# Side-chain swaps in a minibinder against a Bifidobacterium transcriptional regulator

The target was a transcriptional regulator from Bifidobacterium, possibly a single domain of the full protein.

Target sequence: MSGLTHIEARRRILDMVPATPGWKRFEDVAQSSAHPPWIIIKFVQDGQLDTEALAVTTRLATLEIRVVGDTADGIGVICDKLCRTLHGAWPGRPFGRIVLDVDSGVYPSELVSTTTNLPYLMRVLRFRVNWAA

Its binding site combined several strands, a short helical stretch and adjoining loops. The starting binder was a 68-residue helical miniprotein.

Starting binder sequence: SEELERLFEQVQAWGLAAAGPRRAELSDDEFVDLAADVMPAPFQDLSPERVAELKRQFKAFLRRKRAQ

In silico complex, binder last:
Amino acid sequence: MSGLTHIEARRRILDMVPATPGWKRFEDVAQSSAHPPWIIIKFVQDGQLDTEALAVTTRLATLEIRVVGDTADGIGVICDKLCRTLHGAWPGRPFGRIVLDVDSGVYPSELVSTTTNLPYLMRVLRFRVNWAA
Amino acid sequence: SEELERLFEQVQAWGLAAAGPRRAELSDDEFVDLAADVMPAPFQDLSPERVAELKRQFKAFLRRKRAQ
């Protein structure tokens, strides 16, 4: 049985990220003409586990979601939804369960709101993902 | 073996991340089963006998780490 390619695994995982009404959704990089609020989703394969004692390789990846918005409370609502949906979730064979690894907390982004003249706020969630290859 | 030790360190780390503070509420047997659900590839496509043996080895690893 062939294992999943990176592209197939990425599609499966990105499909698990819940809808966030009112928040634009981008993969990898925000559109240059857009303004927050948004989420930016990245999926990066970052390793594997092999042993001679085991028949299958475990692929390892990170699902990173950068959440950018006007207020800490708005970001909190979105991050609560992301964590409740994704932490412990099972994407189906050949994946293991998704696990929250890093939560940055809220901090100022590099972007400044033209409405408030204040930085947009940002929070980064990183989830660990694994699958059998 | 050193390879199996490194694998078990990863399986433990994923299990601990999944369990969080509830780890203290789990027996070692319960934790081993949780960790195998979280990172199933090492246990996949093995006979039930080989899975049981690998889980026993992982449990021994957990006990040894606690003694350190």

All structures and effects on binding were computed by a structure prediction model, and none was measured.

Initially, binder helix 1 lay against the target's Leu49 to Leu54 stretch and a strand surface including Leu60, Val99 and Arg128 to Asn130. Binder residues 38 to 41 ran past target Phe95 to Arg97, Asn130 and Ala132. Each variant was built from the current lead, the best design up to that point, and compared with it.

## Helix 1 and the junction of helices 3 and 4

Per the model, swapping glutamine 10 to leucine in helix 1 probably left recognition of the target intact. The glutamine had rested on target Leu49, whereas the leucine reached target Leu60, and binder Met39 lost touch with Leu49. Exchanging nonpolar partners apparently brought no net benefit, so the starting design remained the current lead.

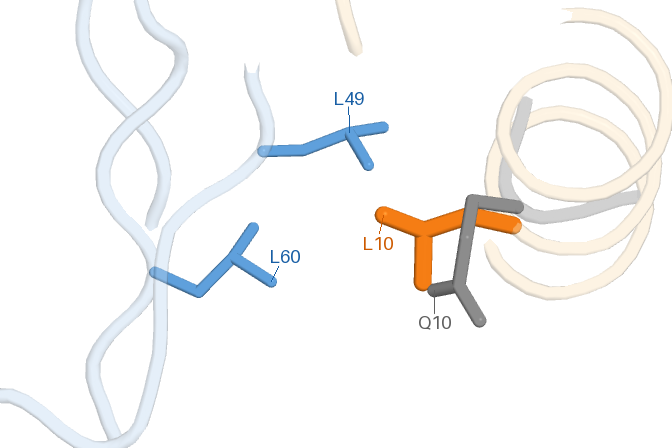
Glutamine 10 to leucine near target Leu49 and Leu60, with the old side chain gray, the new one orange and target residues blue. These views use one predicted model apiece and draw its polar contacts as dashes; the description keeps to bonds found in a majority of the models.

When aspartate 37 to tryptophan and valine 38 to threonine were applied together in helix 3, predicted binding went down. Asp37 had only grazed target Gly96 and Arg97, but Val38 had leaned on Arg97 and made backbone hydrogen bonds to Arg97 and Asn130. The model could not place this variant reliably, leaving the roles of added bulk and added polarity unresolved.

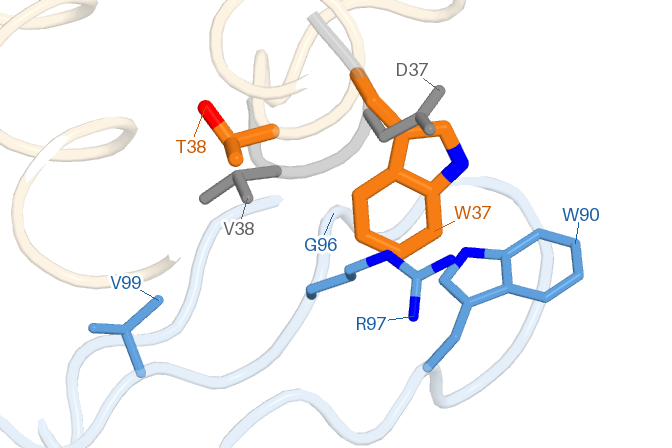
Aspartate 37 to tryptophan and valine 38 to threonine, overlaid on the earlier pose beside target Trp90, Gly96, Arg97 and Val99.

Glutamine 44 to leucine was tried in helix 4, and modelled binding rose. Both side chains made only glancing contact with target Arg93 and Ala132, so the contacts did not explain the gain, although leucine's tendency to form helices may have helped. This variant became the current lead.

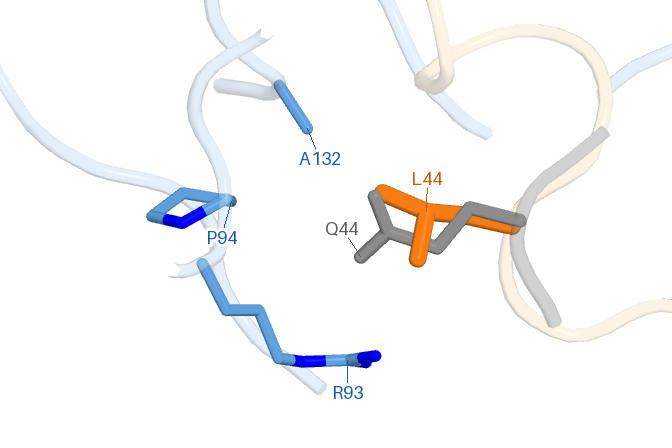
Glutamine 44 to leucine near target Arg93, Pro94 and Ala132.

The model indicated that valine 38 to alanine probably impaired recognition. Alanine preserved the backbone hydrogen bonds to target Arg97 and Asn130 but gave up the side-chain packing against Arg97. In this setting, the valine's methyl groups seemed to add something beyond the backbone pairing.

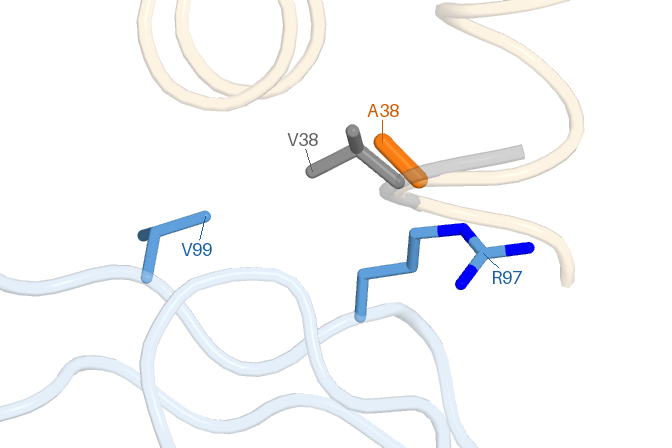
Valine 38 to alanine beside target Arg97 and Val99.

With alanine 41 changed to tryptophan in helix 4, computed binding fell. The alanine had fitted against target Thr58 and Ala132. The tryptophan met Val56 instead, and binder Met39 lost target Leu49, suggesting that the ring was too large for the original space.

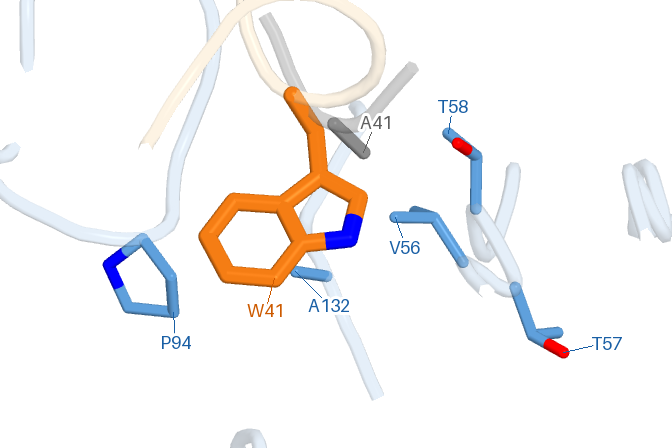
Alanine 41 to tryptophan among target Val56, Thr58, Pro94 and Ala132.

Leucine 44 to valine was tested, and binding dropped, per the model. The leucine's light touch on target Arg93 and Ala132 gave way to no persistent contact. Valine is shorter and branches close to the backbone, which may have cost both reach and helix stability.

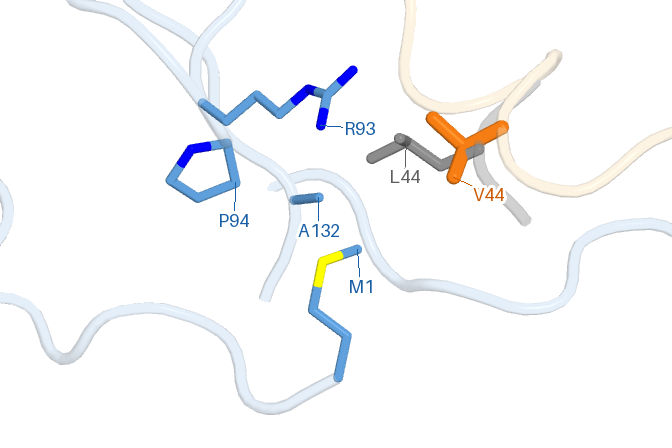
Leucine 44 to valine near target Arg93, Pro94 and Ala132.

By the model's estimate, alanine 41 to asparagine probably weakened recognition. The asparagine kept contact with target Thr58 and Ala132, added Trp131 and formed a hydrogen bond to the Trp131 backbone. These additions did not account for the loss; the cost of burying a larger, polar group may have outweighed them.

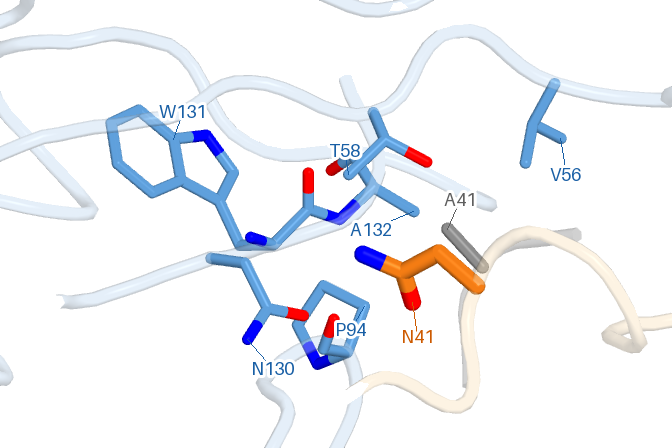
Alanine 41 to asparagine beside target Thr58, Trp131 and Ala132.

Applying methionine 39 to valine, in the loop between helices 3 and 4, lowered predicted binding. The long, flexible methionine had spanned target Leu49 and Asn130. Valine reached only Asn130, presumably being too short to cover both.

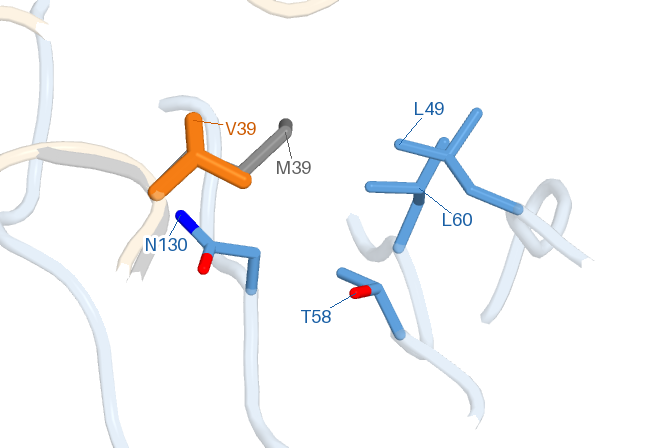
Methionine 39 to valine near target Leu49, Leu60 and Asn130.

## The length of helix 1 and the binder's central segment

Glutamate 3 to lysine was tried near the start of helix 1, and modelled binding dropped. Despite sitting near the like charge of target Glu52, the glutamate had hydrogen bonded to that residue's backbone and lain against Thr51 and Glu52. Lysine merely skimmed Asp50 to Glu52. The lost bond and packing apparently mattered more than charge complementarity.

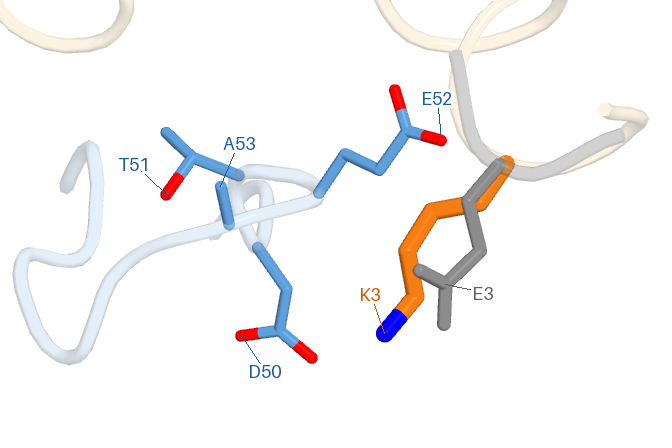
Glutamate 3 to lysine alongside target Asp50, Thr51, Glu52 and Ala53.

According to the model, tryptophan 14 to phenylalanine in helix 1 probably enhanced recognition greatly. Phenylalanine retained the tryptophan's contacts with target Leu60, Arg128, Val129 and Asn130, and also engaged Val99.

Along the same helix, binder Arg6, Leu7 and Gln10 gained contact with target Leu49, Leu54 and Leu60, respectively, while binder Met39 lost Leu49 and Pro40 lost Phe95. The smaller ring plausibly let the whole helix settle more closely. This variant, carrying Leu44 and Phe14, became the current lead.

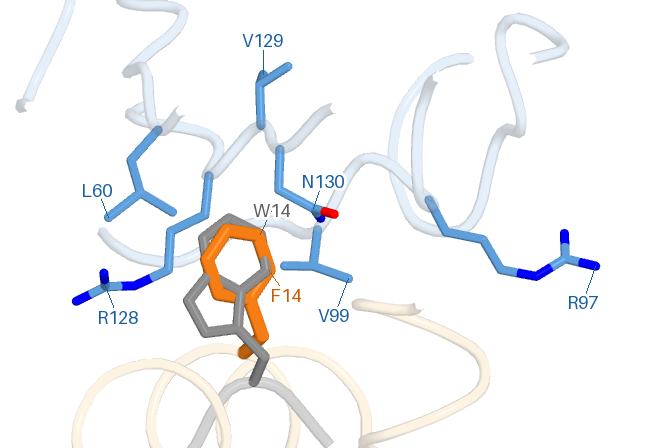
Tryptophan 14 to phenylalanine against target Leu60, Val99, Arg128, Val129 and Asn130.

When valine 38 to alanine was applied to this lead, predicted binding went down sharply. The valine had now been touching both Arg97 and Val99 of the target, and alanine kept only the backbone hydrogen bonds. Binder Arg6 and Ala13 also lost target Leu49 and Arg128, although Glu3 regained its bond to the Glu52 backbone. Removing the valine seemed to disturb the seating of helix 1.

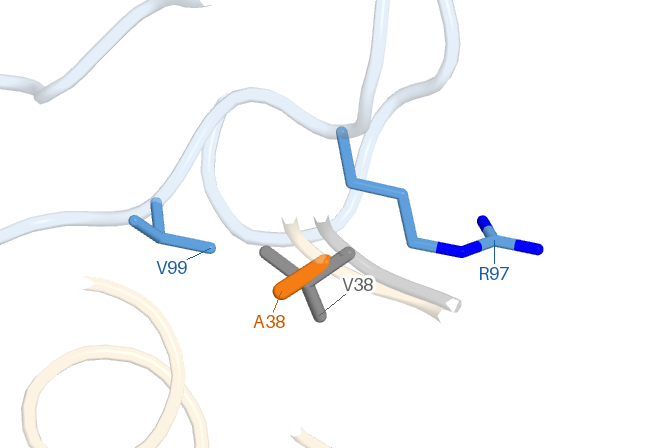
Valine 38 to alanine in the Phe14 binder, next to target Arg97 and Val99.

Glutamate 3 to histidine was tried with proline 40 to isoleucine, and computed binding fell. Histidine exchanged contact with target Thr51 for a faint approach to Asp50. Isoleucine, at the start of helix 4, lost the proline's contact with Gly96 and found no stable partner.

Binder Leu44 and Asp45 engaged target Arg93, the latter through a salt bridge. However, binder Val38 lost its bond to Asn130, Ala41 lost Thr58 and Ala13 lost Arg128. Neither swap could be blamed individually.

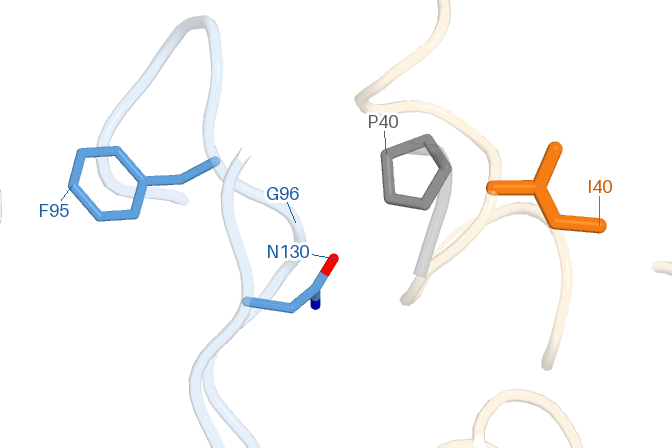
Proline 40 to isoleucine near target Phe95, Gly96 and Asn130.

Per the model, leucine 44 to alanine combined with arginine 50 to methionine probably impaired recognition severely. In the current lead, Leu44 rested on target Val56, while Arg50 in helix 5 lay at the fringe of Glu52 and Ala53. The variant had no dependable predicted placement. Losing the leucine's bulk may have contributed, but so may losing the arginine's charge.

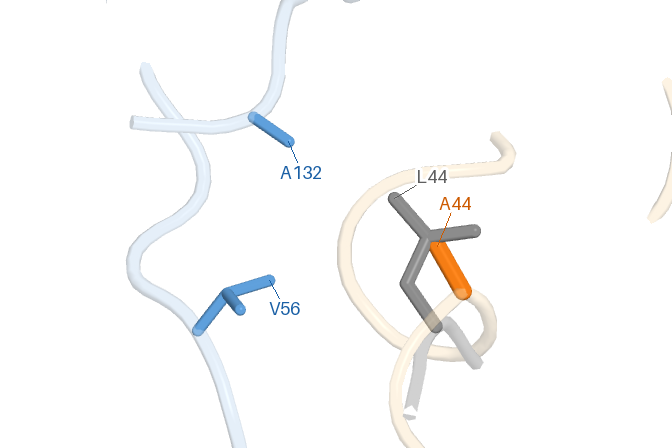
Leucine 44 to alanine, overlaid on the earlier pose near target Val56 and Ala132.

With alanine 13 changed to threonine in helix 1, expected binding fell steeply. Both residues touched target Arg128, but binder Val38 lost contact with Val99. This small difference hardly explained so large an effect; a branched side chain may have fitted poorly in the helix.

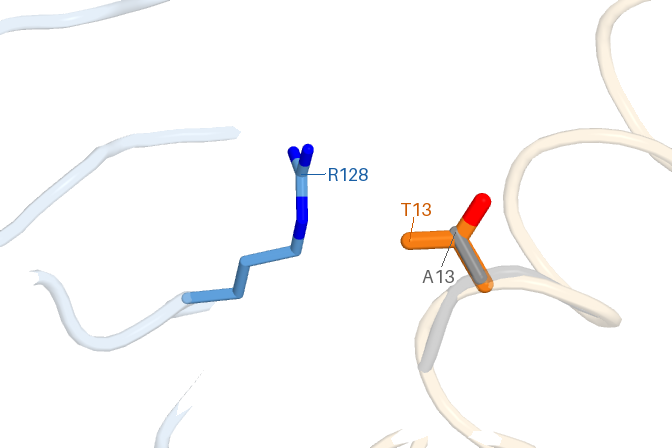
Alanine 13 to threonine beside target Arg128.

Leucine 46 to methionine was tested in the loop after helix 4, and binding dropped substantially, per the model. Leucine had only brushed target Ala53 and Ala55, whereas methionine settled against Leu54. Binder Ala13 meanwhile lost Arg128, so the local gain may have come with an unfavorable shift elsewhere.

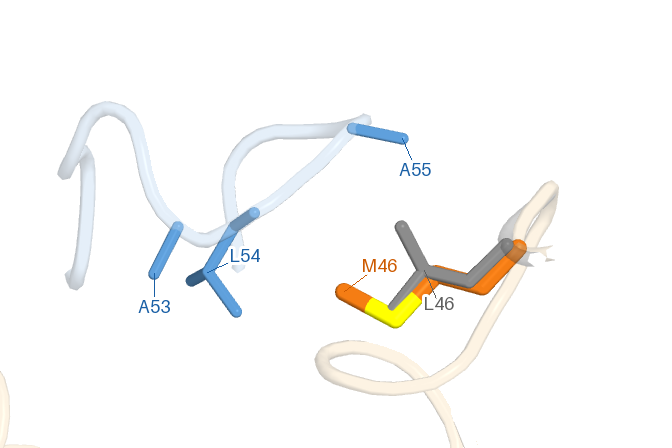
Leucine 46 to methionine near target Ala53, Leu54 and Ala55.

## Helices 3 and 4 and the far end of helix 1

The model indicated that valine 38 to alanine together with proline 40 to glycine probably enhanced recognition. Ala38 again gave up packing against target Arg97 and Val99 while keeping its backbone bonds. Gly40 replaced the proline's contact with Gly96 with a backbone hydrogen bond to Asn130. Binder Asp37 gained contact with Arg97, and Ala41 moved from Thr58 to Asn130 and Trp131.

Because Ala38 alone had fared much worse in the same lead, the glycine accounted for the reversal. Unlike proline, it has a backbone NH and considerable flexibility, which may have allowed a closer approach. Glycine was not tested alongside Val38. Both swaps entered the current lead.

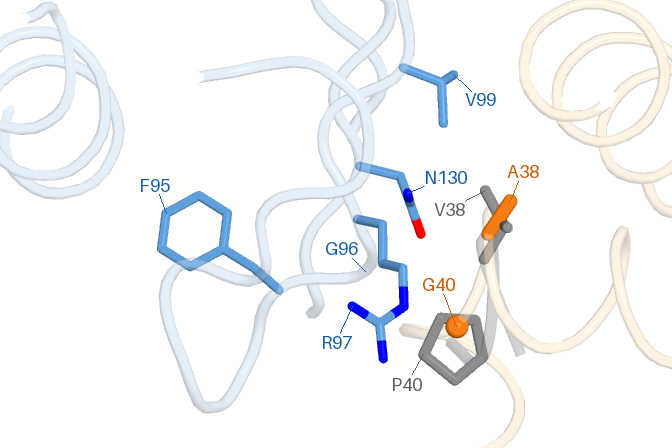
Valine 38 to alanine and proline 40 to glycine beside target Gly96, Arg97, Val99 and Asn130.

When aspartate 37 to glutamine was applied, predicted binding stayed flat. The neutral glutamine still lay against target Arg97 but could not form the aspartate's salt bridge, suggesting that this charge pair contributed little. The current lead kept Asp37.

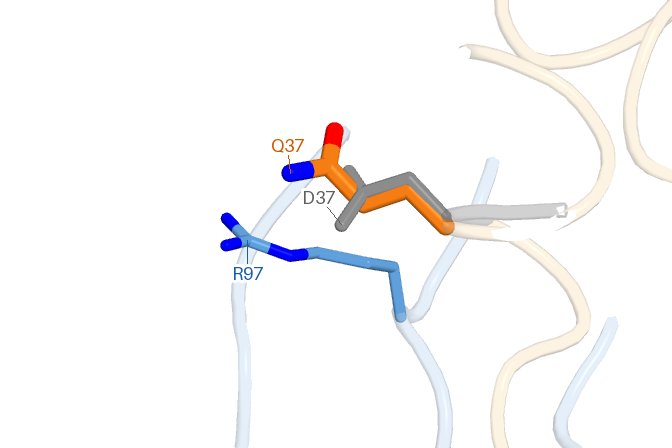
Aspartate 37 to glutamine beside target Arg97.

Phenylalanine 14 to leucine was tried with alanine 18 to leucine, and modelled binding dropped sharply. Leu14 held target Val99 and Arg128 but lost Leu60, Val129 and Asn130. Leu18 lacked the alanine's backbone hydrogen bond to His87 and made only marginal contacts. Binder Ala17 lost Val99, although Arg50 gained Ala53. Underfilling at 14, crowding at 18 or both could have been responsible.

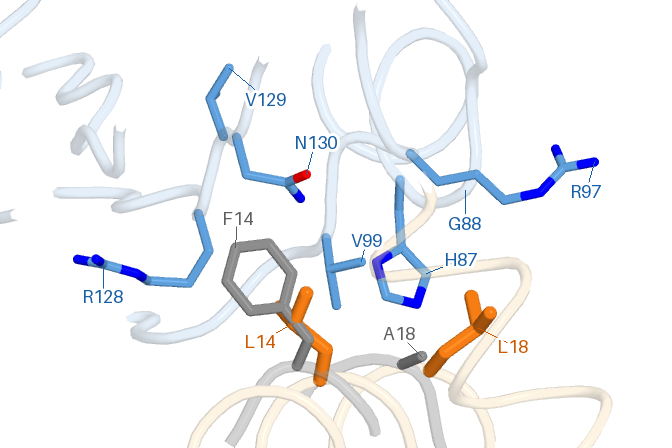
Phenylalanine 14 to leucine and alanine 18 to leucine near target His87, Val99, Arg128 and Asn130.

By the model's estimate, alanine 13 to serine with alanine 41 to serine probably impaired recognition greatly. Ser13 turned a slight contact with target Arg128 into a hydrogen bond, and binder Gln10 also bonded to Arg128. Ser41 bonded to Thr58 and kept Ala132, but lost the alanine's backbone bond to Asn130 and its packing against Asn130 and Trp131.

Binder Pro42 shifted from Thr58 to Val56, and Leu44 lost Pro94. The new polar bonds apparently did not repay the lost fit, though the two swaps were not separated.

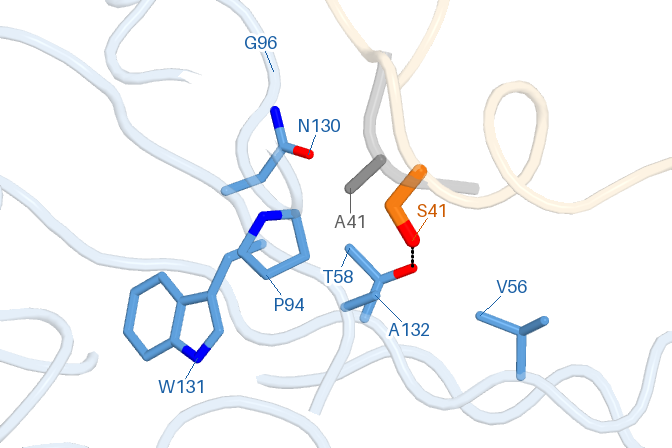
Alanine 41 to serine among target Thr58, Asn130, Trp131 and Ala132.

## The final design and the target's preferences

The best design overall carried Phe14, Ala38, Gly40 and Leu44. It was predicted to bind far better than the starting design, with a confidently modelled interface.

Final binder sequence: SEELERLFEQVQAFGLAAAGPRRAELSDDEFVDLAADAMGAPFLDLSPERVAELKRQFKAFLRRKRAQ

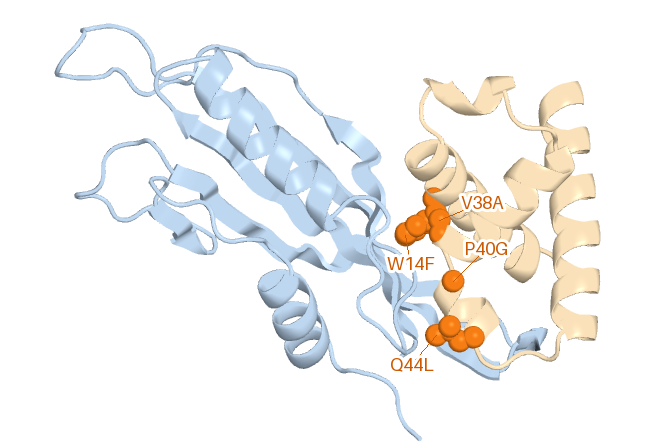
The final complex, with the target pale blue, the binder pale orange and side chains that differ from the start shown as orange spheres.

The predictions favored two main anchors. One was phenylalanine at binder position 14, covering target Leu60, Val99 and Arg128 to Asn130 more effectively than tryptophan. The other was the backbone of binder residues 38 to 41, hydrogen bonded to target Arg97 and Asn130. There, small side chains were preferred at 38, 40 and 41, although alanine at 38 was favored only alongside Gly40; with Pro40, valine was better.

Around these anchors, the predictions favored leucine at 44 near target Arg93 and Pro94, methionine at 39, leucine at 46, alanine at 13 and glutamate at 3 for its bond to the Glu52 backbone. Positions 10 and 37 tolerated the single swaps tested. The predictions argued against bulky or polar residues at 41, against threonine at 13 and against valine at 39 or 44. Extra side-chain hydrogen bonds or better-matched charges did not by themselves improve predicted binding, which appeared to depend more on close fit.